# Designing a minibinder against a metalloregulator ArsR/SmtB family transcription factor from Gammaproteobacteria

Target sequence: MNQIDISPLALFKCLAQDTRLKTLLLLSEKGPLCVCDLTESLKLSQPKISRHLADLRACQLVTDERRGKWVYYHLNPALPHWVTSVLNTTLNNNSEYLGEALSQLCCATTCD

Starting binder sequence: SNISDEEIDRAMEVVYEVYQRAKKEGSSYRAFIEEAERELRRNGFSERLIEAVIEFFLRAGDDYYNQQMFVDLYEFLRRRLQ

Here is the predicted structure of the unmutated complex.
Amino acid sequence: MNQIDISPLALFKCLAQDTRLKTLLLLSEKGPLCVCDLTESLKLSQPKISRHLADLRACQLVTDERRGKWVYYHLNPALPHWVTSVLNTTLNNNSEYLGEALSQLCCATTCD
Amino acid sequence: SNISDEEIDRAMEVVYEVYQRAKKEGSSYRAFIEEAERELRRNGFSERLIEAVIEFFLRAGDDYYNQQMFVDLYEFLRRRLQ
């Protein structure tokens, strides 16, 4: 099985939360990222970021990979092309939605 | 019977505050677990929730004592308590 099977309703239900959508767009553009990168980029408490990452993982939109003692998140490589196209189109036409989040990432590159 | 998402979110905030203090003070993983238990009790969380949190930390071990554990803690609590 090369791709996961996610319904449009399931996708949009998972994306219907400001933090989850921003997180997924950041991962699409800049992934892989760790929890501390996202906390600094989105200026939210670590418990809130953790909850939303758990939700995205449960939706199968992100997966994680251990690199040394840290865990990095990225888009699930098994996502069907139509899902990644939705994300790319959204990002390309709504860059202002991320605000300063992308610029904050260039300054928060380590989870040490 | 089930513990709500709001209750889990509140517990996560308490545990994270303990974590931040523990990391700042250089506390051992076991000392962190003990303080997390005390703070959850002080904040009035149910024994069922407190036991689940402690079970998670004991299973995870100290080589996972970083910010990533909170993603897995949240998932564990939802699966265990809901």
């Amino acid at each position: 099985m090369n791709q996961i099977d996610i319904s449009p309703l399931a996708l949009f239900k998972c994306l219907a939360q400001d933090t989850r959508l921003k997180t997924l767009l950041l991962l699409s553009e800049k992934g892989p990222l760790c929890v501390c990168d996202l906390t600094e980029s989105l200026k939210l408490s670590q418990p809130k970021i953790s909850r939303h990452l758990a939700d995205l993982r449960a939706c199968q939109l992100v997966t994680d990979e251990r690199r040394g003692k840290w865990v990095y998140y990225h888009l699930n490589p098994a996502l069907p092309h139509w899902v990644t196209s939705v994300l790319n189109t959204t990002l390309n036409n709504n860059s202002e939605y991320l605000g300063e989040a992308l610029s904050q990432l260039c300054c928060a590159t380590t989870c040490d | 019977s089930n513990i709500s998402d709001e209750e889990i979110d509140r517990a996560m905030e308490v545990v994270y505050e303990v974590y931040q203090r523990a990391k700042k003070e250089g506390s051992s993983y076991r000392a962190f677990i003990e303080e997390a238990e005390r703070e959850l009790r002080r904040n009035g969380f149910s024994e069922r929730l407190i036991e689940a949190v402690i079970e998670f930390f004991l299973r995870a071990g100290d080589d996972y004592y970083n910010q990533q554990m909170f993603v897995d803690l949240y998932e564990f609590l939802r699966r265990r308590l809901q």

All structures and binding effects described here were predicted by computer rather than measured.

## Trial 1: D9M+F70E

In the starting binder, D9 on helix 1 formed a salt bridge with target R51, and F70 on helix 4 rested against target Q46. D9M+F70E ranked lower, and the starting design remained the incumbent. M9 lay against target P47, K48 and R51, while E70 and binder Y16 hydrogen-bonded to Q46. The binder's loop lost its hydrogen bonds to target K69 and Q46. Giving up the charge pair with R51 may have cost more than the methionine's packing returned, although F70E could also have been responsible.

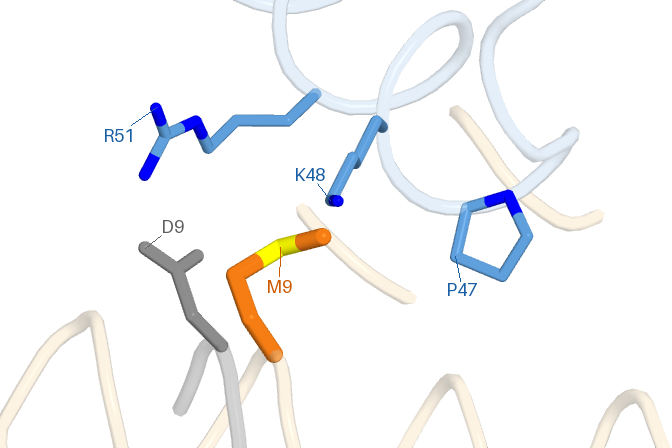
D9M beside target P47, K48 and R51, with the old side chain in gray, the new one in orange and target residues in blue. Throughout, dashed lines are the polar contacts of just the one model drawn; the discussion ignores those that don't recur across predictions.

## Trial 2: Q67N+Q68Y

Binder Q67, in the loop before helix 4, touched target Q46 and hydrogen-bonded to it through the backbone, while binder Q68 contacted target V71. Q67N+Q68Y was predicted to be neutral and was not kept. N67 preserved the Q46 contacts, and Y68 spread across target C34, W70, V71 and C111. Binder Y16 gained a hydrogen bond to Q46 as F70 drew away from it. The tyrosine's broader contact brought no net benefit in this pairing.

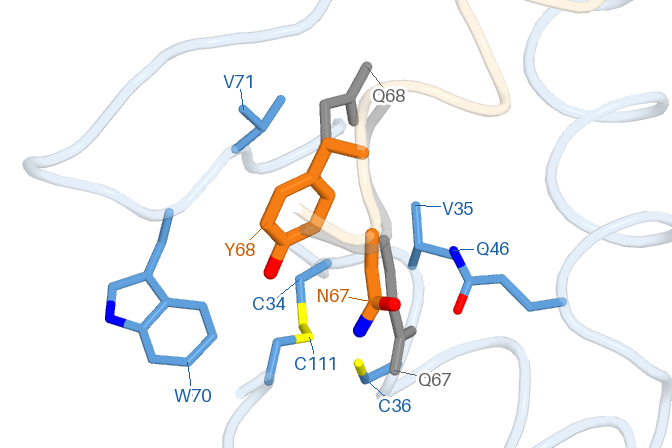
Q67N and Q68Y, shown with target C34, Q46, W70, V71 and C111.

## Trial 3: N2P+Q68G

N2P changed a residue near the binder's N terminus that had no lasting target contact, and Q68G removed the side chain lying against target V71. The pair gave a predicted gain and became the incumbent. P2 stayed clear of the target, G68 only grazed target V71 and Y73, and binder N66 settled against target K69. Glycine may have let the adjoining loop fit more closely, but the two mutations were never separated.

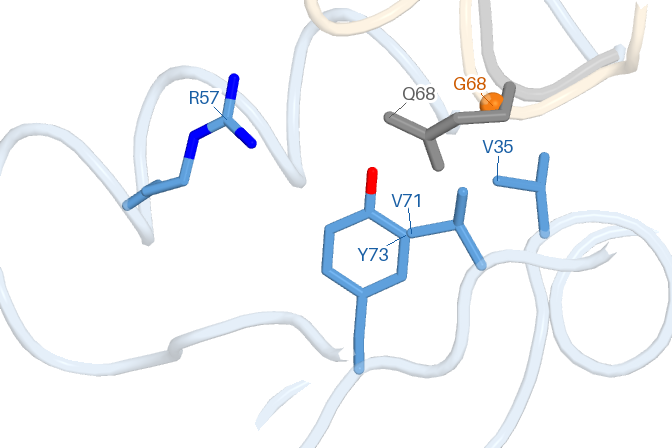
Q68G, shown with target V35, R57, V71 and Y73.

## Trial 4: M12V+V71Y

Binder M12 on helix 1 only brushed target P47, whereas binder V71 on helix 4 nestled among target S50, L53, A54 and Y73. M12V+V71Y was predicted to be severely damaging and was dropped. No reliable binding arrangement emerged. Tyrosine was probably too large for the space valine occupied, although a β-branched residue at position 12 could also have disturbed helix 1.

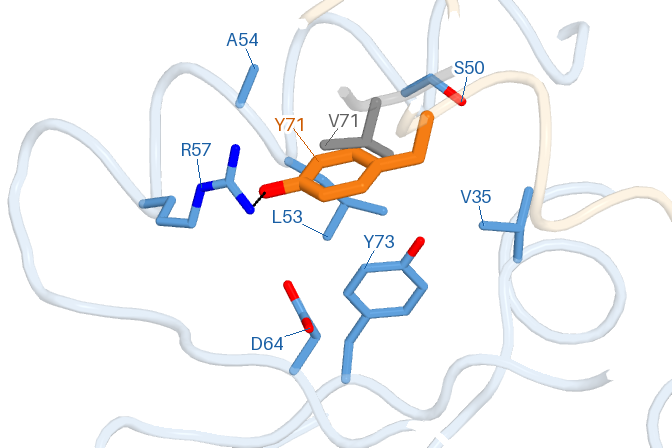
Binder V71Y among target S50, L53, A54 and Y73.

## Trial 5: Y64L+F70I

Y64L replaced a binder loop tyrosine that leaned on target R66, and F70I replaced a ring that now lay only lightly against target Q46 and S50. The result was a large predicted loss, so the incumbent stood. L64 scarcely reached R66, I70 contacted S50, and the backbone hydrogen bond from binder Q67 to Q46 disappeared. Leucine cannot offer arginine the flat face of an aromatic ring, which may have mattered, but these modest contact changes did not fully explain the drop.

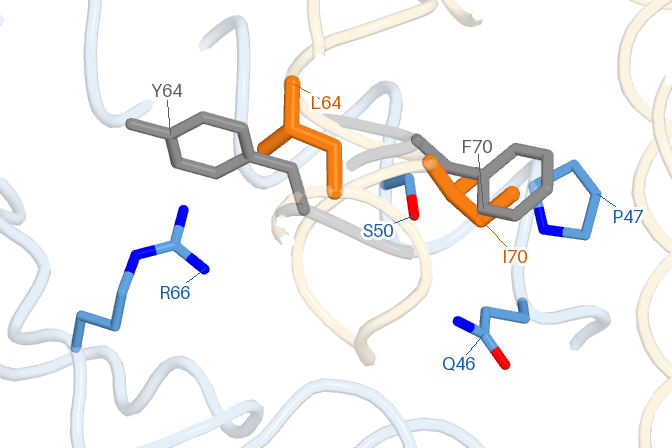
Y64L and F70I, shown with target Q46, P47, S50 and R66.

## Trial 6: E13K+E75G

Binder E13 hydrogen-bonded to target S45 and touched P47. Binder E75 lay against target A54 and formed a salt bridge with R57. E13K+E75G ranked far lower and was discarded, with no dependable pose to inspect. The mutations removed acids facing a basic stretch of the target, put a lysine near target K48 and introduced a glycine that could loosen helix 4. Any of these might have contributed.

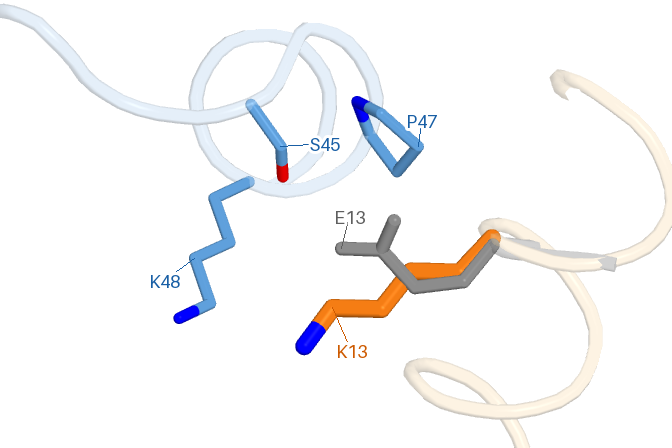
E13K near target S45, P47 and K48, with the variant laid onto the earlier design's pose.

## Trial 7: N66Q+Y74E

The binder's loop residue N66 touched target K69 and hydrogen-bonded to its backbone, while Y74 on helix 4 covered target R51 and A54. N66Q+Y74E was predicted to be strongly deleterious and was set aside. The complex could not be modelled with confidence. Although glutamate might seem a natural partner for R51, the outcome suggested that position 74 needed a ring's packing surface more than a charge. The longer side chain at 66 remained another possible cause.

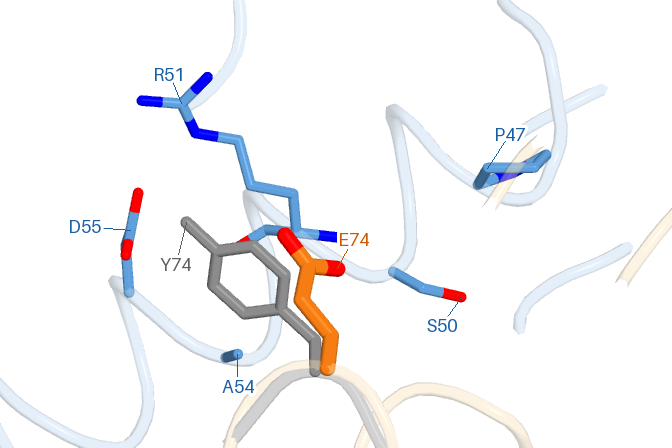
Y74E near target R51, A54 and D55, with the variant laid onto the earlier design's pose.

## Trial 8: Q67H+E75M

Binder Q67 made a backbone hydrogen bond to target Q46, and binder E75 contacted target A54 and R57. A large predicted loss followed Q67H+E75M, leaving the incumbent in place. H67 still touched and hydrogen-bonded to Q46. M75 retained the contact with A54 but could not form the salt bridge with R57. That missing charge pair was the likeliest explanation, consistent with trial 6.

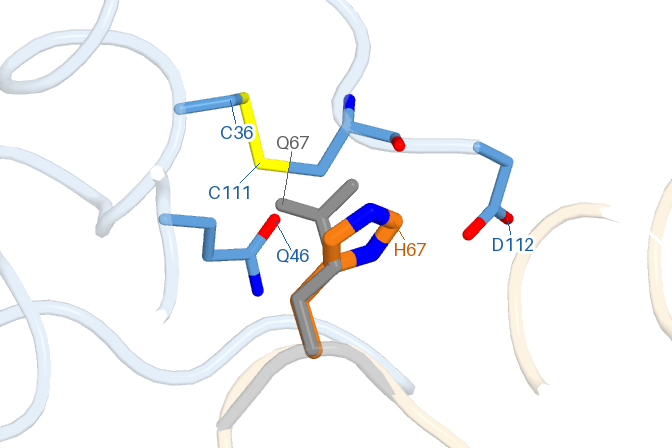
Q67H, shown with target C36, Q46, C111 and D112.

## Trial 9: D5A+V71I

D5, early in binder helix 1, formed a salt bridge with target R51, and binder V71 sat against target S50, L53, A54 and Y73. D5A+V71I ranked much lower and was not retained. A5 had no persistent target contact, I71 touched the same residues as valine, and binder N66 no longer rested on target K69. The lost salt bridge was the clearest change, though isoleucine's extra carbon may also have strained a tight fit.

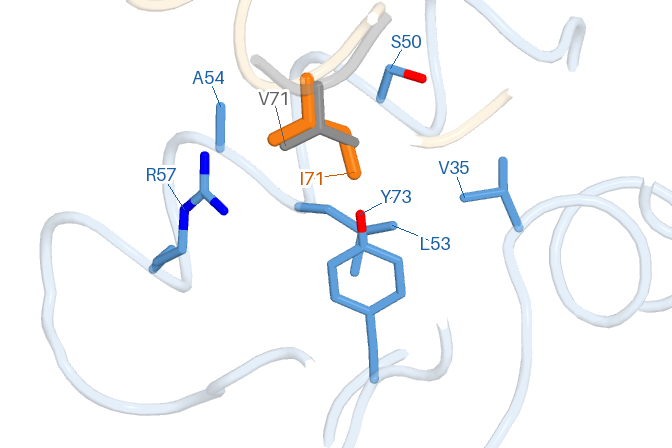
Binder V71I among target S50, L53, A54 and Y73.

## Trial 10: V71S+Y74Q

V71S+Y74Q placed smaller polar residues on binder helix 4, where V71 met target S50, L53, A54 and Y73 and Y74 met R51 and A54. The combination was predicted to be highly damaging and was rejected. No trustworthy pose was found. These side chains, about a helical turn apart, probably formed the nonpolar center of the interface, which serine and glutamine would have covered poorly.

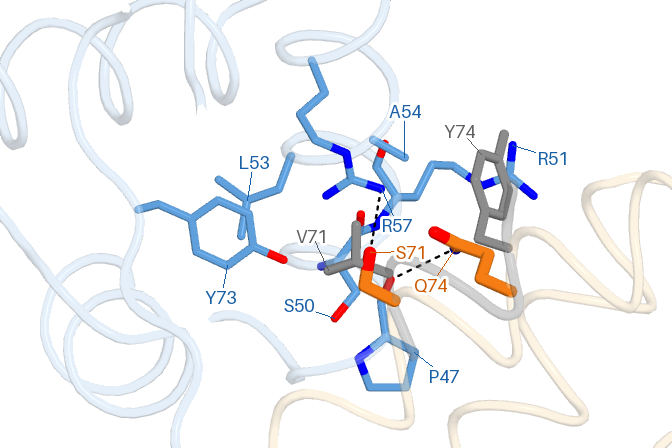
Binder V71S and Y74Q, shown with target S50, R51, L53, A54 and Y73.

## Trial 11: V15I+Q67P

Binder V15 on helix 1 had no regular contact with the target, and binder Q67 hydrogen-bonded through its backbone to target Q46. V15I+Q67P produced a predicted loss, and the incumbent was unchanged. I15 remained out of contact, while P67 kept the hydrogen bond and touched target C36, Q46 and W70. Binder E75 lost its contact with target A54. Proline may have constrained the loop unfavorably, but the contacts offered no clear explanation.

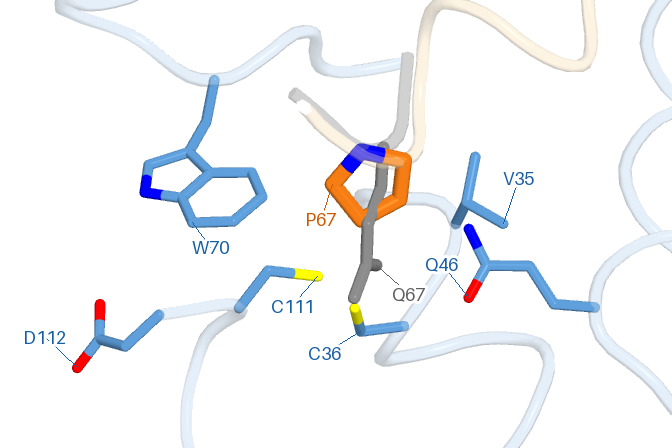
Q67P, shown with target C36, Q46 and W70.

## Trial 12: N66Q+Y74P

N66Q again lengthened the binder residue bonded to the backbone of target K69, this time alongside Y74P at the position covering target R51 and A54. This variant ranked far below the incumbent and was abandoned. It yielded no credible pose. Proline removed the ring and, lacking a backbone NH, probably distorted helix 4. Because N66Q was present both here and in trial 7, its own effect stayed unknown.

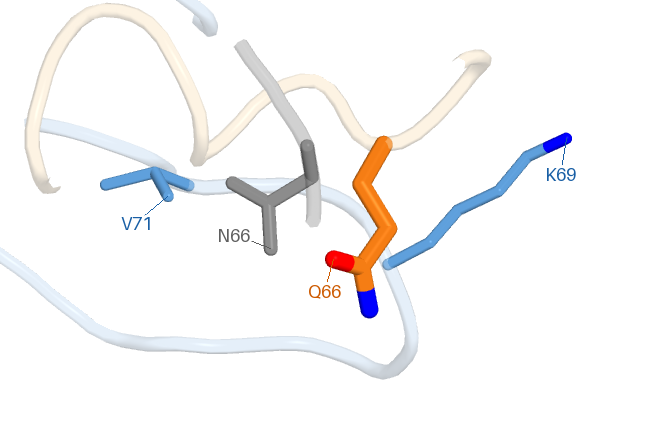
N66Q beside target K69 and V71.

## Trial 13: N66L+Y74F

N66L removed the amide from the binder residue hydrogen-bonded to target K69, and Y74F removed the hydroxyl from the ring against target R51 and A54. Together they were predicted to be beneficial and were carried forward. F74 kept the tyrosine's packing, while L66 made only glancing contact with K69. Binder M12 now touched target P47, binder R78 came close to the like-charged R51, and binder Q67 lost its backbone hydrogen bond to target Q46. The ring at 74 apparently sufficed without its hydroxyl, and both loop hydrogen bonds seemed dispensable. The contacts did not reveal which mutation supplied the gain.

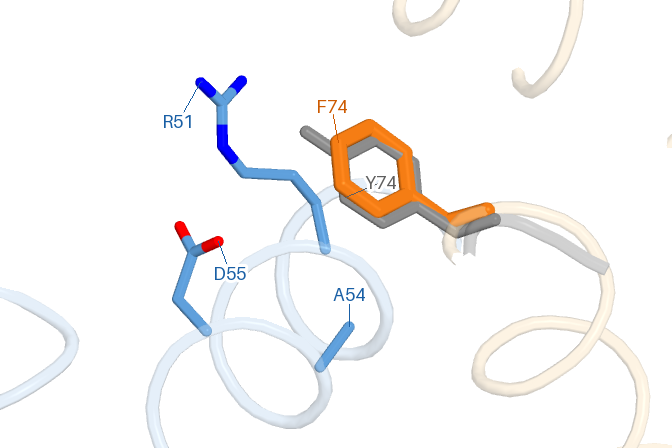
Y74F beside target R51, A54 and D55.

## Trial 14: Q67P+F74M

In the new incumbent, binder Q67 hydrogen-bonded to the backbone of target D112, and binder F74 lay over target R51 and A54. Q67P+F74M brought a steep predicted loss and was not adopted. P67 touched target W70 and regained the backbone bond to Q46, and M74 contacted the same residues as phenylalanine. Binder Y16 gained a hydrogen bond to Q46, while M12 left target P47. Flexible methionine may have been a poor substitute for a flat ring, though Q67P had also accompanied the loss in trial 11.

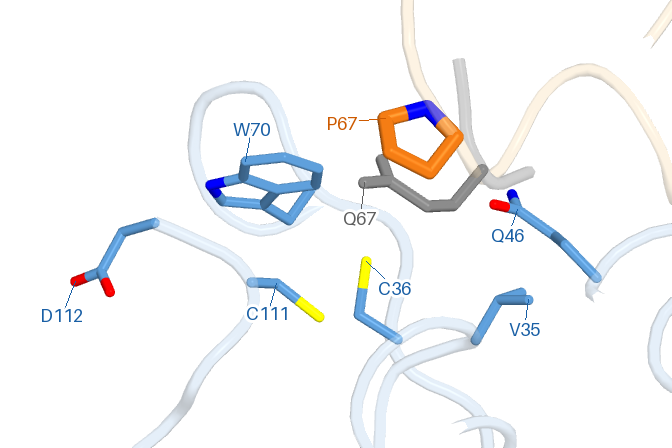
Q67P, shown with target Q46, W70 and D112.

## Trial 15: D5E+R78D

Binder D5 formed a salt bridge with target R51. Binder R78 on helix 4 paired with target D55 but also sat near the positive charge of R51. D5E+R78D ranked higher and became the incumbent. E5 both lay against R51 and kept the salt bridge, and D78 formed another to the same arginine. Binder F74 shifted from target A54 toward P47 and S50, and Y16 hydrogen-bonded to target Q46. Packing of binder M12 against P47 and E75 against A54 was lost. Surrounding R51 with acids plausibly outweighed the cost of placing both new side chains near the negative D55.

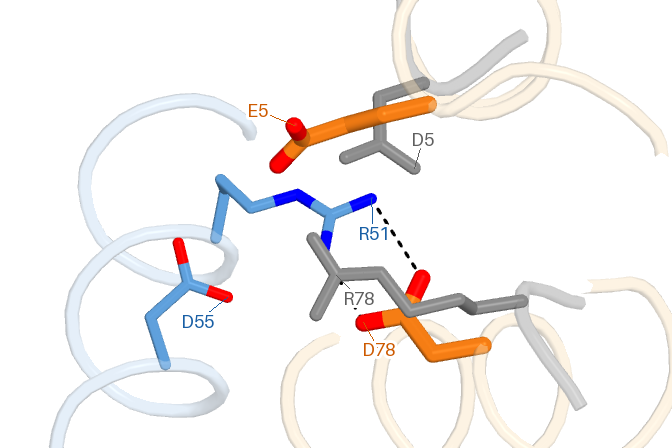
D5E and R78D beside target R51 and D55.

## Trial 16: E5L+I8M

On binder helix 1, E5 packed and paired with target R51 while lying near D55, and I8 just reached R51. E5L+I8M was predicted to be deleterious, so the incumbent was kept. Neither L5 nor M8 held a stable contact with the target. As in trial 9, losing the acid at position 5 was a plausible cause, and relief from repulsion by D55 apparently did not compensate.

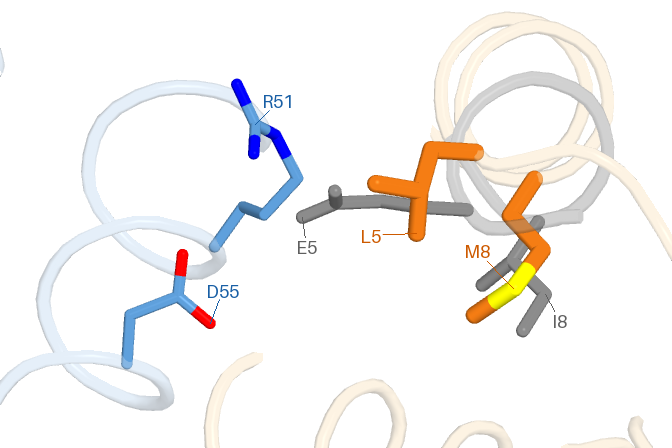
E5L and I8M, shown with target R51 and D55.

## Trial 17: E5K+E75K

E5K+E75K reversed the charges of the binder residues that formed salt bridges with target R51 and R57, respectively. The variant ranked far lower and was discarded. No convincing complex was predicted. Lysines facing these arginines probably turned attraction into repulsion, in keeping with the earlier losses whenever either acid was removed.

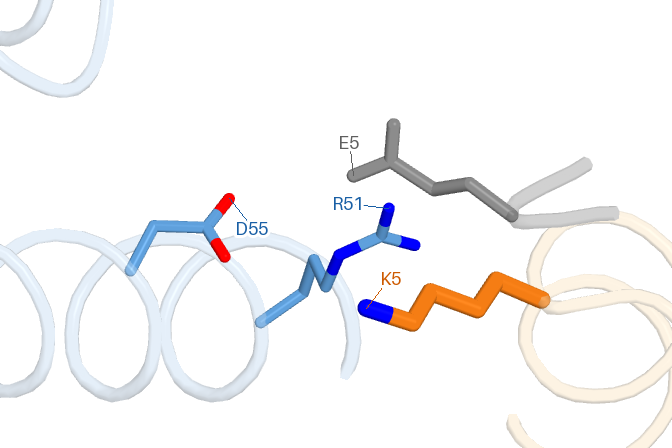
E5K near target R51 and D55.

## The final design and what the target favors

The best design came from trial 15 and carried N2P+D5E+N66L+Q68G+Y74F+R78D. It ranked far higher than the starting binder, and its interface was predicted with confidence.

Final binder sequence: SPISEEEIDRAMEVVYEVYQRAKKEGSSYRAFIEEAERELRRNGFSERLIEAVIEFFLRAGDDYYLQGMFVDLFEFLDRRLQ

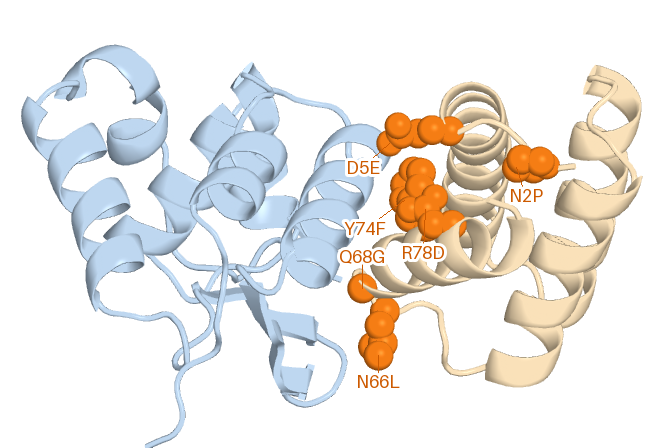
The final complex, with the target in pale blue, the binder in pale orange and side chains that differ from the start as orange spheres.

The predictions favored a nonpolar center on binder helix 4, with acids around it. Binder V71 fitted against target S50, L53, A54 and Y73, and every variant with a larger or polar residue there ranked far lower. Position 74 favored an aromatic ring, with phenylalanine finally lying against target P47, S50 and R51. Around this center, binder E5, D9 and D78 paired with target R51, and binder D72 and E75 with target R57. Binder E13 and Y16 covered target P47, with Y16 also hydrogen-bonding to Q46, although Y16 and D72 were never mutated.

The binder's loop region accommodated leucine at 66 and glycine at 68, and Q67 ended up against target V35. Added contacts there did not reliably bring a predicted gain. Since mutations were always tested in pairs, individual preferences remain inferences. With that limit, the predictions favor keeping Y64 and F70, and avoiding proline at 67, nonaromatic residues at 74, replacements for binder V71, and neutral or basic substitutes for the acids facing target R51 and R57.